Designing a minibinder for a DUF4286 family protein

How does a binder grip a surface that offers so little to hold? This site, on a DUF4286 family protein from Pseudomonadota, runs from a short helix through a glycine-rich loop to a strand. Many of its residues are small, so a partner has to pair with exposed backbone and fit closely against shallow patches, all beside a positively charged lysine and arginine.

The target sequence: MSVAPHLLVVAVQVDPAVEKDWNDWYDKVHLPDIAGCPGFLSGARYQSVDEKGERHYLTVYELSNPDALKTSEFAKLRGWGPFVGKVTYTSRCYSRLTGEKAGS

The starting minibinder, 78 residues long: NELTLKDAQRHYEEIKAMAEFLLKAIEEGTVTAKQMEQFAEMVEFFLANYPGEEFKKIREMVRELVREVMEKARKKQQ

The two are predicted to dock like this:
């Protein structure tokens, strides 16, 4: 498989009170919805715990082109729904500079 | 697959929910610059995607939410 030319990277922290419901919604609804938009090649979620014990979530969407973020399909589906106000996040599109695959 | 009035209403409801959260956070003194930036990004996205005449009333409602949040922030800081 080739290395993706662009990524949408979403970094999130969430209010612990809604964390379970937010993860369930994200995994079952939001991730599949967004990853199914035109120009989206894949999506995966990751988590980490920092030195203060706070949990950080990361979603990485592989894109075929940055115009994937300009479709009405994406516009309809982006957003935090009922979790708005309960998440703190950043979202940024990155364009690939170089790429290597393991065992190349 | 064009954006509809139903889509605009749904996105307005999200902006409204964020505005209500911010009004409370401003009053309590817990609001952050990042939260205000997120609100601004939501509003900018809405205005960019719903420019048509059919969305005029909803855009006016969004702008009213912005005015309410900004006025609350101004009063709390003074």
């Amino acid at each position: 498989m080739s290395v993706a030319p662009h990524l949408l990277v979403v970094a999130v922290q969430v209010d612990p009170a809604v964390e379970k419901d937010w993860n369930d919604w994200y995994d079952k609804v939001h991730l599949p919805d967004i990853a199914g938009c035109p120009g989206f090649l894949s999506g995966a979620r990751y988590q980490s715990v920092d030195e203060k014990g706070e949990r950080h979530y990361l979603t990485v969407y592989e894109l075929s082109n940055p115009d994937a973020l300009k479709t009405s399909e994406f516009a309809k589906l982006r957003g935090w729904g009922p979790f708005v106000g309960k998440v703190t996040y950043t979202s940024r599109c990155y364009s690939r500079l170089t790429g290597e695959k393991a065992g190349s | 697959n064009e954006l509809t009035l139903k889509d605009a209403q749904r996105h307005y409801e999200e902006i409204k929910a964020m505005a209500e959260f911010l009004l409370k956070a401003i009053e309590e003194g817990t609001v952050t610059a990042k939260q205000m930036e997120q609100f601004a990004e939501m509003v900018e996205f809405f205005l960019a995607n719903y420019p048509g005449e059919e969305f005029k009333k909803i855009r006016e409602m969004v702008r009213e939410l912005v005015r309410e949040v900004m006025e609350k922030a101004r009063k709390k800081q003074q």

Nothing here is measured in an experiment: structures and binding effects alike are computational predictions. The binder meets the target with its N-terminal loop and two helices. Each mutant is compared with the parent sequence, meaning the best design at that point.

1. Does E2K improve predicted binding to the target? Result: No, it is roughly neutral. Glu2, in the binder's N-terminal loop, only grazes target Ser72 and Lys76, and Lys2 just brushes Ser72. Charge seems to matter little at so peripheral a position, and the parent sequence stays.

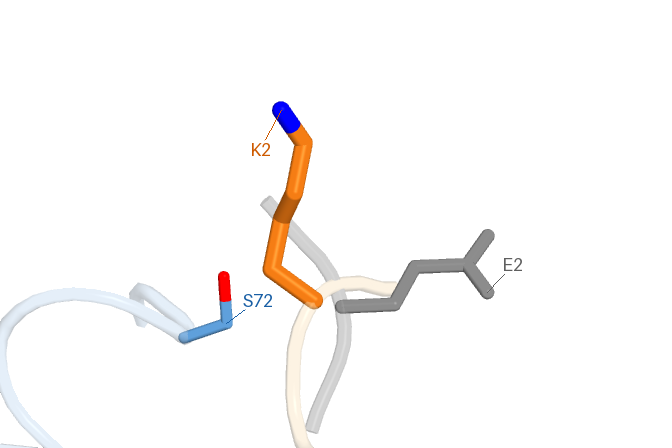
E2K beside target Ser72, with the old side chain in gray, the new one in orange and the target in blue. Throughout, dashed lines are the polar contacts of just the one model drawn; a bond that most other predictions lack is treated as absent in the text.

2. Does L3F reduce predicted binding? Result: Yes, it reduces it. Leu3, in the same binder loop, nestles against Ser72, Ala75 and Lys76 of the target helix. With phenylalanine there, the binder cannot be placed reliably. The rigid ring may be too bulky for a spot that leucine fits.

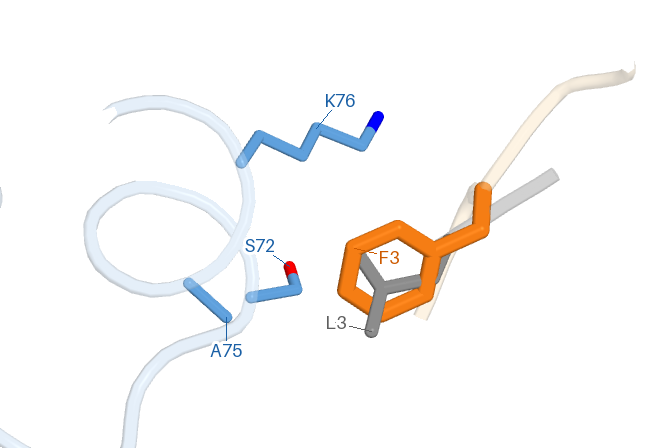
L3F with target Ser72, Ala75 and Lys76.

3. Is E14R worth synthesizing if the goal is tighter binding? Result: No, it is predicted to bind far worse. Glu14, on the binder's first helix, lies against target Gly81 and hydrogen-bonds to its backbone. The mutant has no dependable binding arrangement. A carboxylate can accept hydrogen bonds from backbone NH groups, which the longer, positive arginine cannot do, and this may explain the loss.

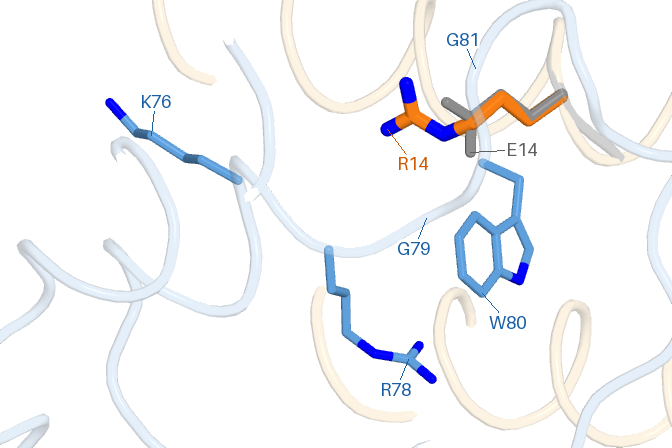
E14R laid onto the parent's pose, with target Lys76 and Arg78 through Gly81.

4. Which better describes F21G in the predictions: a stronger binder than the parent sequence, or a weaker one? Result: A weaker one. Phe21, farther along the binder's first helix, rests on target Gly85, and without it the binder's placement becomes uncertain. Glycine both removes the ring and tends to destabilize helices, so either effect could contribute.

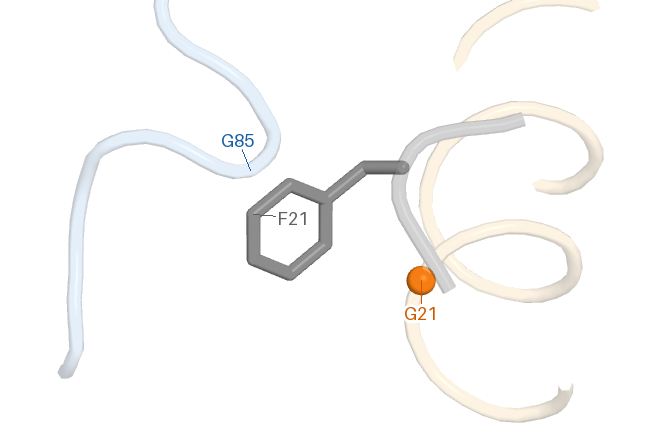
F21G with target Gly85.

5. Do E14A and F45D together give better predicted affinity than the parent sequence has? Result: No, far poorer affinity. Alanine removes the carboxylate that bonds to target Gly81. On the binder's second helix, aspartate puts a small charged group where Phe45 lies against target Ala75 and Arg78. No convincing complex emerges, and the damage cannot be divided between the two changes.

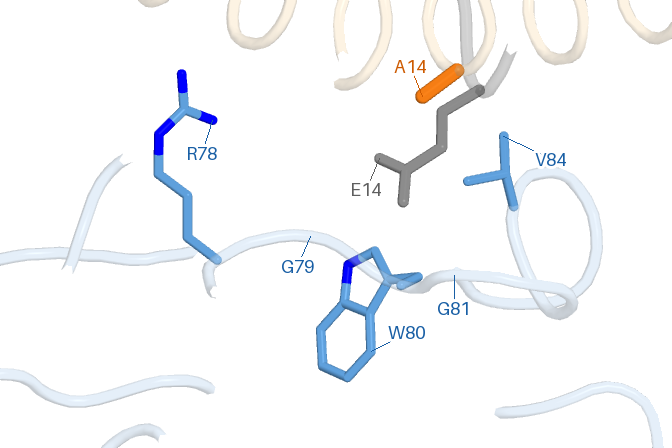
E14A with target Arg78 through Gly81 and Val84.

6. Does E2Q improve modelled binding? Result: No, it makes little difference. Binder Gln2 skims target Ser72 and gives up glutamate's faint touch on Lys76. Negative, positive and neutral side chains all fare alike here, suggesting that this one contributes little.

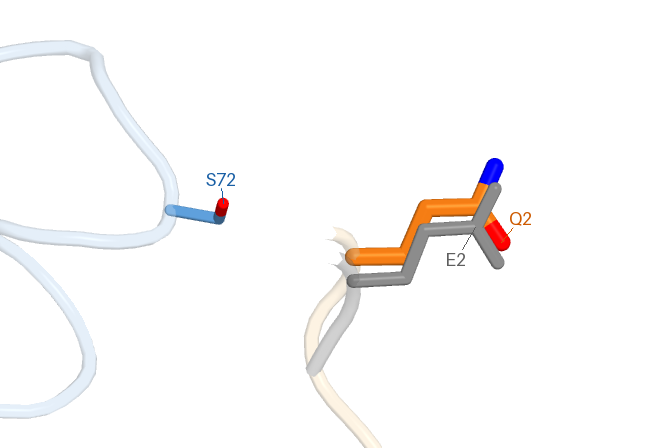
E2Q with target Ser72.

7. Does F21Y reduce predicted binding? Result: No, binding holds. Binder Tyr21 covers target Gly85 just as phenylalanine does. Since the target glycine has no side chain, a flat ring can approach its backbone closely, and either ring apparently serves. The change is not carried forward from this mutant.

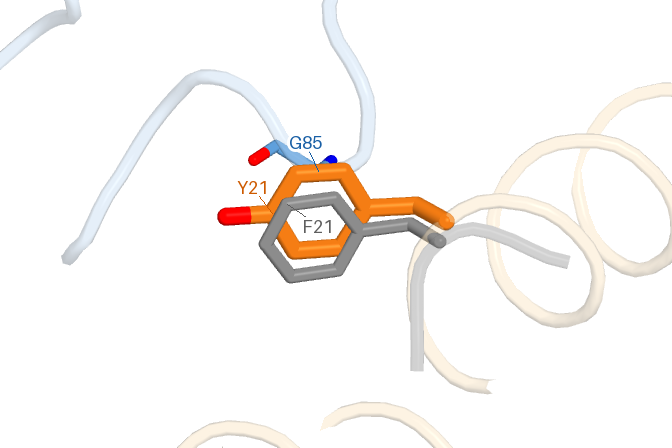
F21Y with target Gly85.

8. Is E14H worth making in pursuit of tighter binding? Result: No, its computed binding is far worse. Replacing binder Glu14, the partner of target Gly81, again leaves the complex ill-defined. Histidine can form hydrogen bonds, but it is differently shaped and usually neutral, so polarity alone seems insufficient.

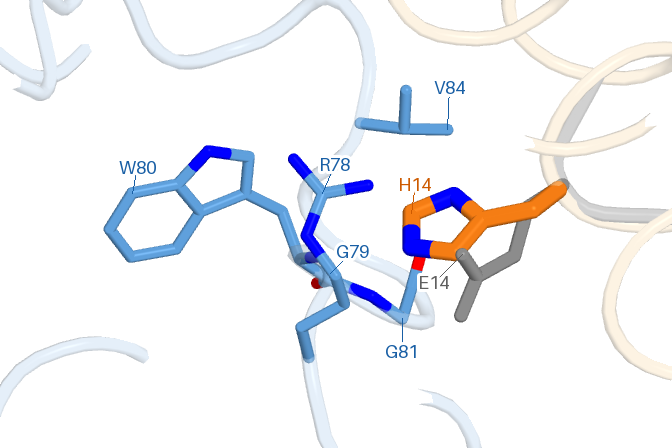
E14H laid onto the parent's pose, with target Arg78 through Gly81 and Val84.

9. Is K34I predicted to be a stronger binder than the parent sequence, or a weaker one? Result: Neither; the two are about equivalent. Lys34, on the binder's second helix, leans on Thr88 of the target strand, while the shorter isoleucine barely reaches Thr88 and Tyr89. The lysine's contact appears dispensable, but the parent sequence is kept.

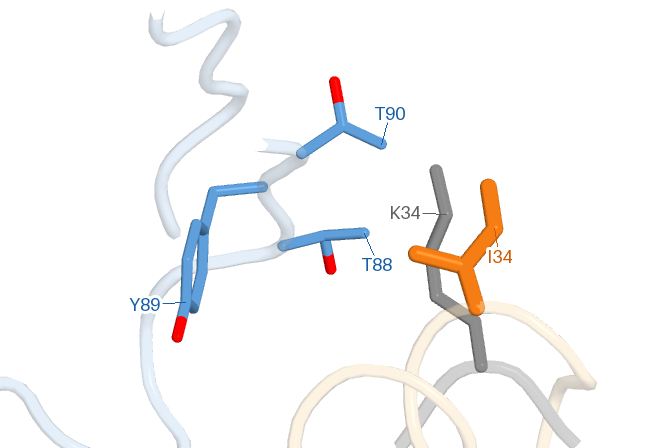
K34I with target Thr88, Tyr89 and Thr90.

10. Does R10W give better computed affinity than the parent sequence has? Result: No, about equal affinity. Arg10, on the binder's first helix, hydrogen-bonds to the backbone of target Lys76, whereas tryptophan only grazes Gly81. Lys76 also loses its salt bridge to binder Asp7 and its packing with binder His11. Meanwhile binder Glu14 gains a hydrogen bond to the backbone of target Trp80, which may compensate. Arg10 stays.

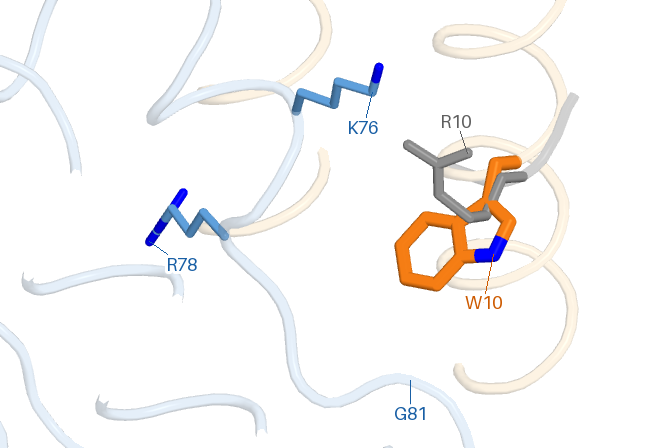
R10W with target Lys76, Arg78 and Gly81.

11. Does combining L3Q with E14K improve predicted binding? Result: No, it makes binding far worse. Binder Leu3 turns polar where it meets the target helix, and binder Glu14 reverses charge beside target Gly81. The mutant has no trustworthy pose to inspect. Earlier results make E14K a likely contributor, though L3Q may also hurt.

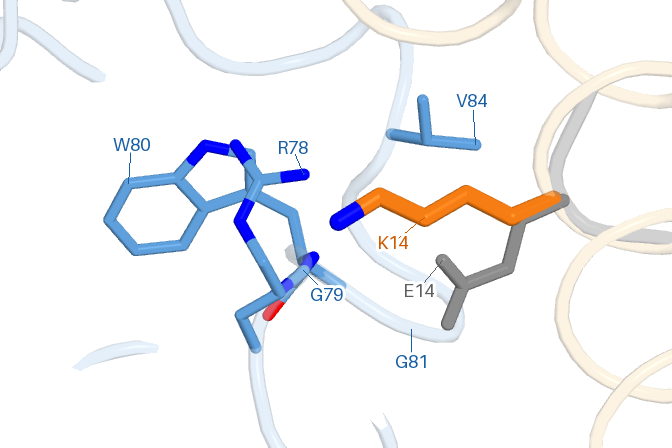
E14K laid onto the parent's pose, with target Arg78 through Gly81 and Val84.

12. Does Q38N reduce predicted binding? Result: No, it increases it greatly. Gln38, on the binder's second helix, sits against target Tyr89 and hydrogen-bonds to its backbone. Asn38 does the same, while the salt bridge from binder Asp7 to target Lys76 disappears, so the contacts do not explain the gain. Perhaps an amide on a tether one carbon shorter fits the strand with less flexibility to lose. This mutant becomes the parent sequence.

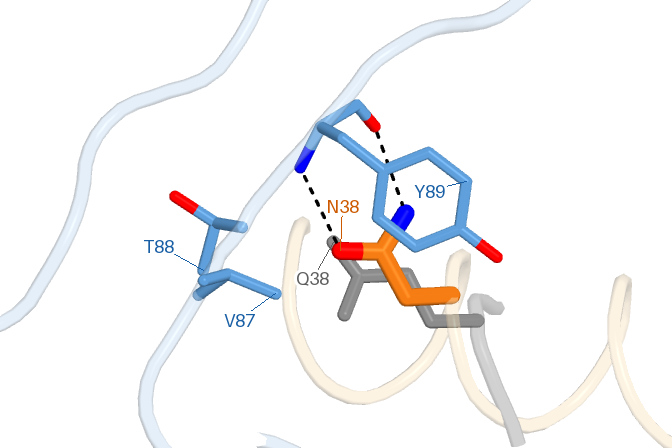
Q38N with target Val87, Thr88 and Tyr89.

13. Is the double mutant N38Q and N49D worth synthesizing for tighter binding? Result: No, it is expected to bind far worse. Binder Gln38 keeps the contacts with target Tyr89 and adds a hydrogen bond to the Val87 backbone. On the same binder helix, Asn49 scarcely touches target Ala75, while Asp49 forms a salt bridge with Arg78. Binder Phe45 loses its packing on Ala75. Undoing Q38N could account for the decline, leaving the effect of N49D unclear.

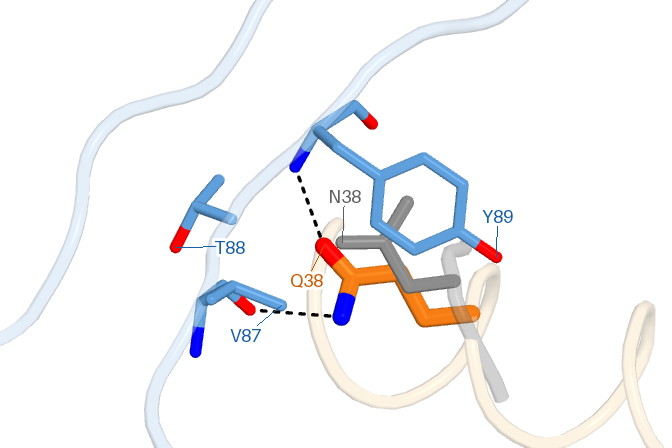
N38Q, made alongside N49D, with target Val87, Thr88 and Tyr89.

14. Does Y12L with N38Q make a stronger predicted binder than the parent sequence, or a weaker one? Result: A much weaker one. Position 12, on the binder's first helix, has no lasting target contact as tyrosine or leucine. Gln38 again bonds to the backbones of target Val87 and Tyr89, and binder Asn1 gains contact with target Glu73. Y12L might disturb the binder's own fold, but the return to glutamine is the common suspect in this mutant and the previous one.

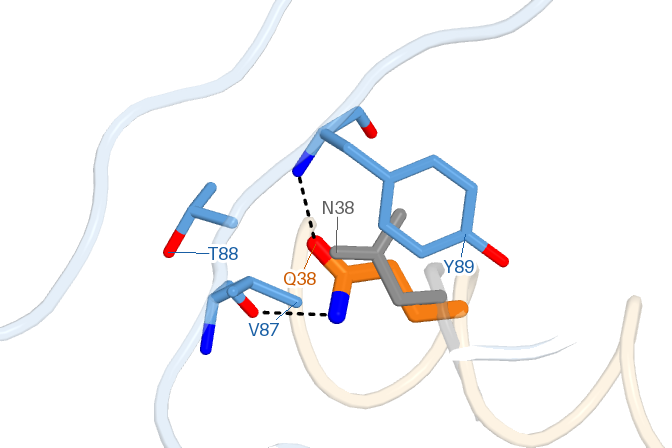
N38Q, made alongside Y12L, with target Val87, Thr88 and Tyr89.

15. Do D7E and E14N give better modelled affinity than the parent sequence has? Result: No, far poorer affinity. In this parent's first helix, Asp7 rests against target Lys76, and Glu14 against Gly81 and Val84. Lengthening the first while shortening and neutralizing the second leaves no reliable complex. This fits a need for glutamate at position 14, although D7E is not tested alone.

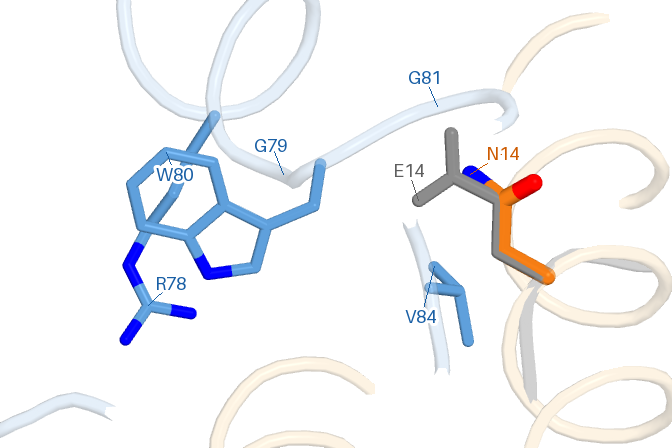
E14N laid onto the parent's pose, with target Arg78 through Gly81 and Val84.

16. Does F21Y together with Y50F improve predicted binding? Result: Yes. Binder Tyr21 keeps the ring contact with target Gly85, and position 50, in a binder loop, has no steady hold on the target before or after. Elsewhere, target Lys76 gains a hydrogen bond with the backbone of binder Glu2 and a salt bridge with Asp7, while losing its packing with Leu3 and Asp7 and its backbone bond to His11. Binder Arg10 gains a bond to the backbone of target Arg78. F21Y alone is neutral in the earlier parent, but Y50F is never isolated, so the credit belongs to the pair. Both changes are kept.

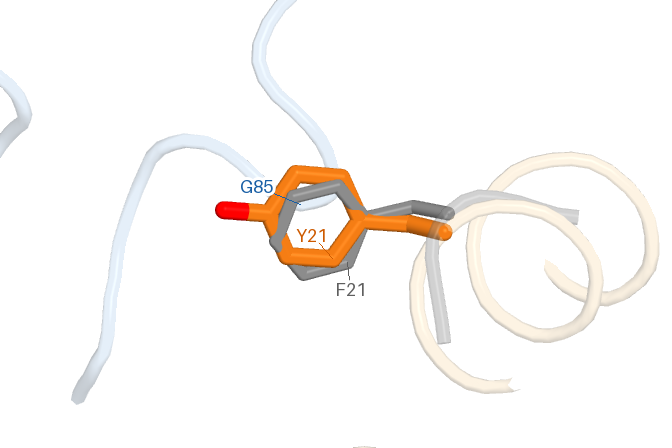
F21Y, made alongside Y50F, with target Gly85.

The best design carries Q38N, F21Y and Y50F. It is predicted to bind far better than the starting design, with a confidently modelled interface.

Its sequence: NELTLKDAQRHYEEIKAMAEYLLKAIEEGTVTAKQMENFAEMVEFFLANFPGEEFKKIREMVRELVREVMEKARKKQQ

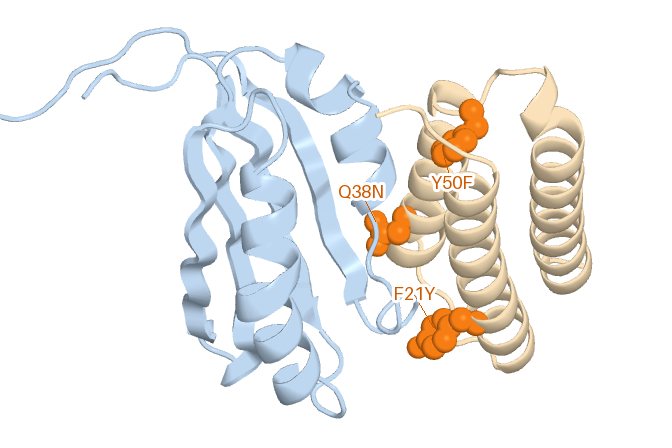
The whole final complex, with the target in pale blue, the binder in pale orange and the side chains that differ from the start as orange spheres.

What does this target want from a binder? Above all, the predictions favor well-fitted polar side chains facing its backbone. Binder position 14 calls for glutamate, which in the final model bonds to the backbones of target Trp80 and Gly81. Position 38 strongly prefers asparagine to glutamine against target Tyr89, even when glutamine makes an extra hydrogen bond.

Around these, the predictions favor close nonpolar contact: leucine at binder position 3 against the target helix, and an aromatic ring at 21 over target Gly85, best as Tyr21 paired with Phe50. The final model also sets binder Phe45 on target Phe74, Ala75 and Arg78, binder Met18 and Met42 on Val84, and binder Glu41 against Arg78 and Tyr89, though none of these is changed on its own. Binder positions 2, 10 and 34 tolerate the substitutions tried. The changes to avoid, by these predictions, are replacing Glu14, lengthening Asn38 to glutamine, enlarging Leu3 to phenylalanine and stripping position 21 down to glycine.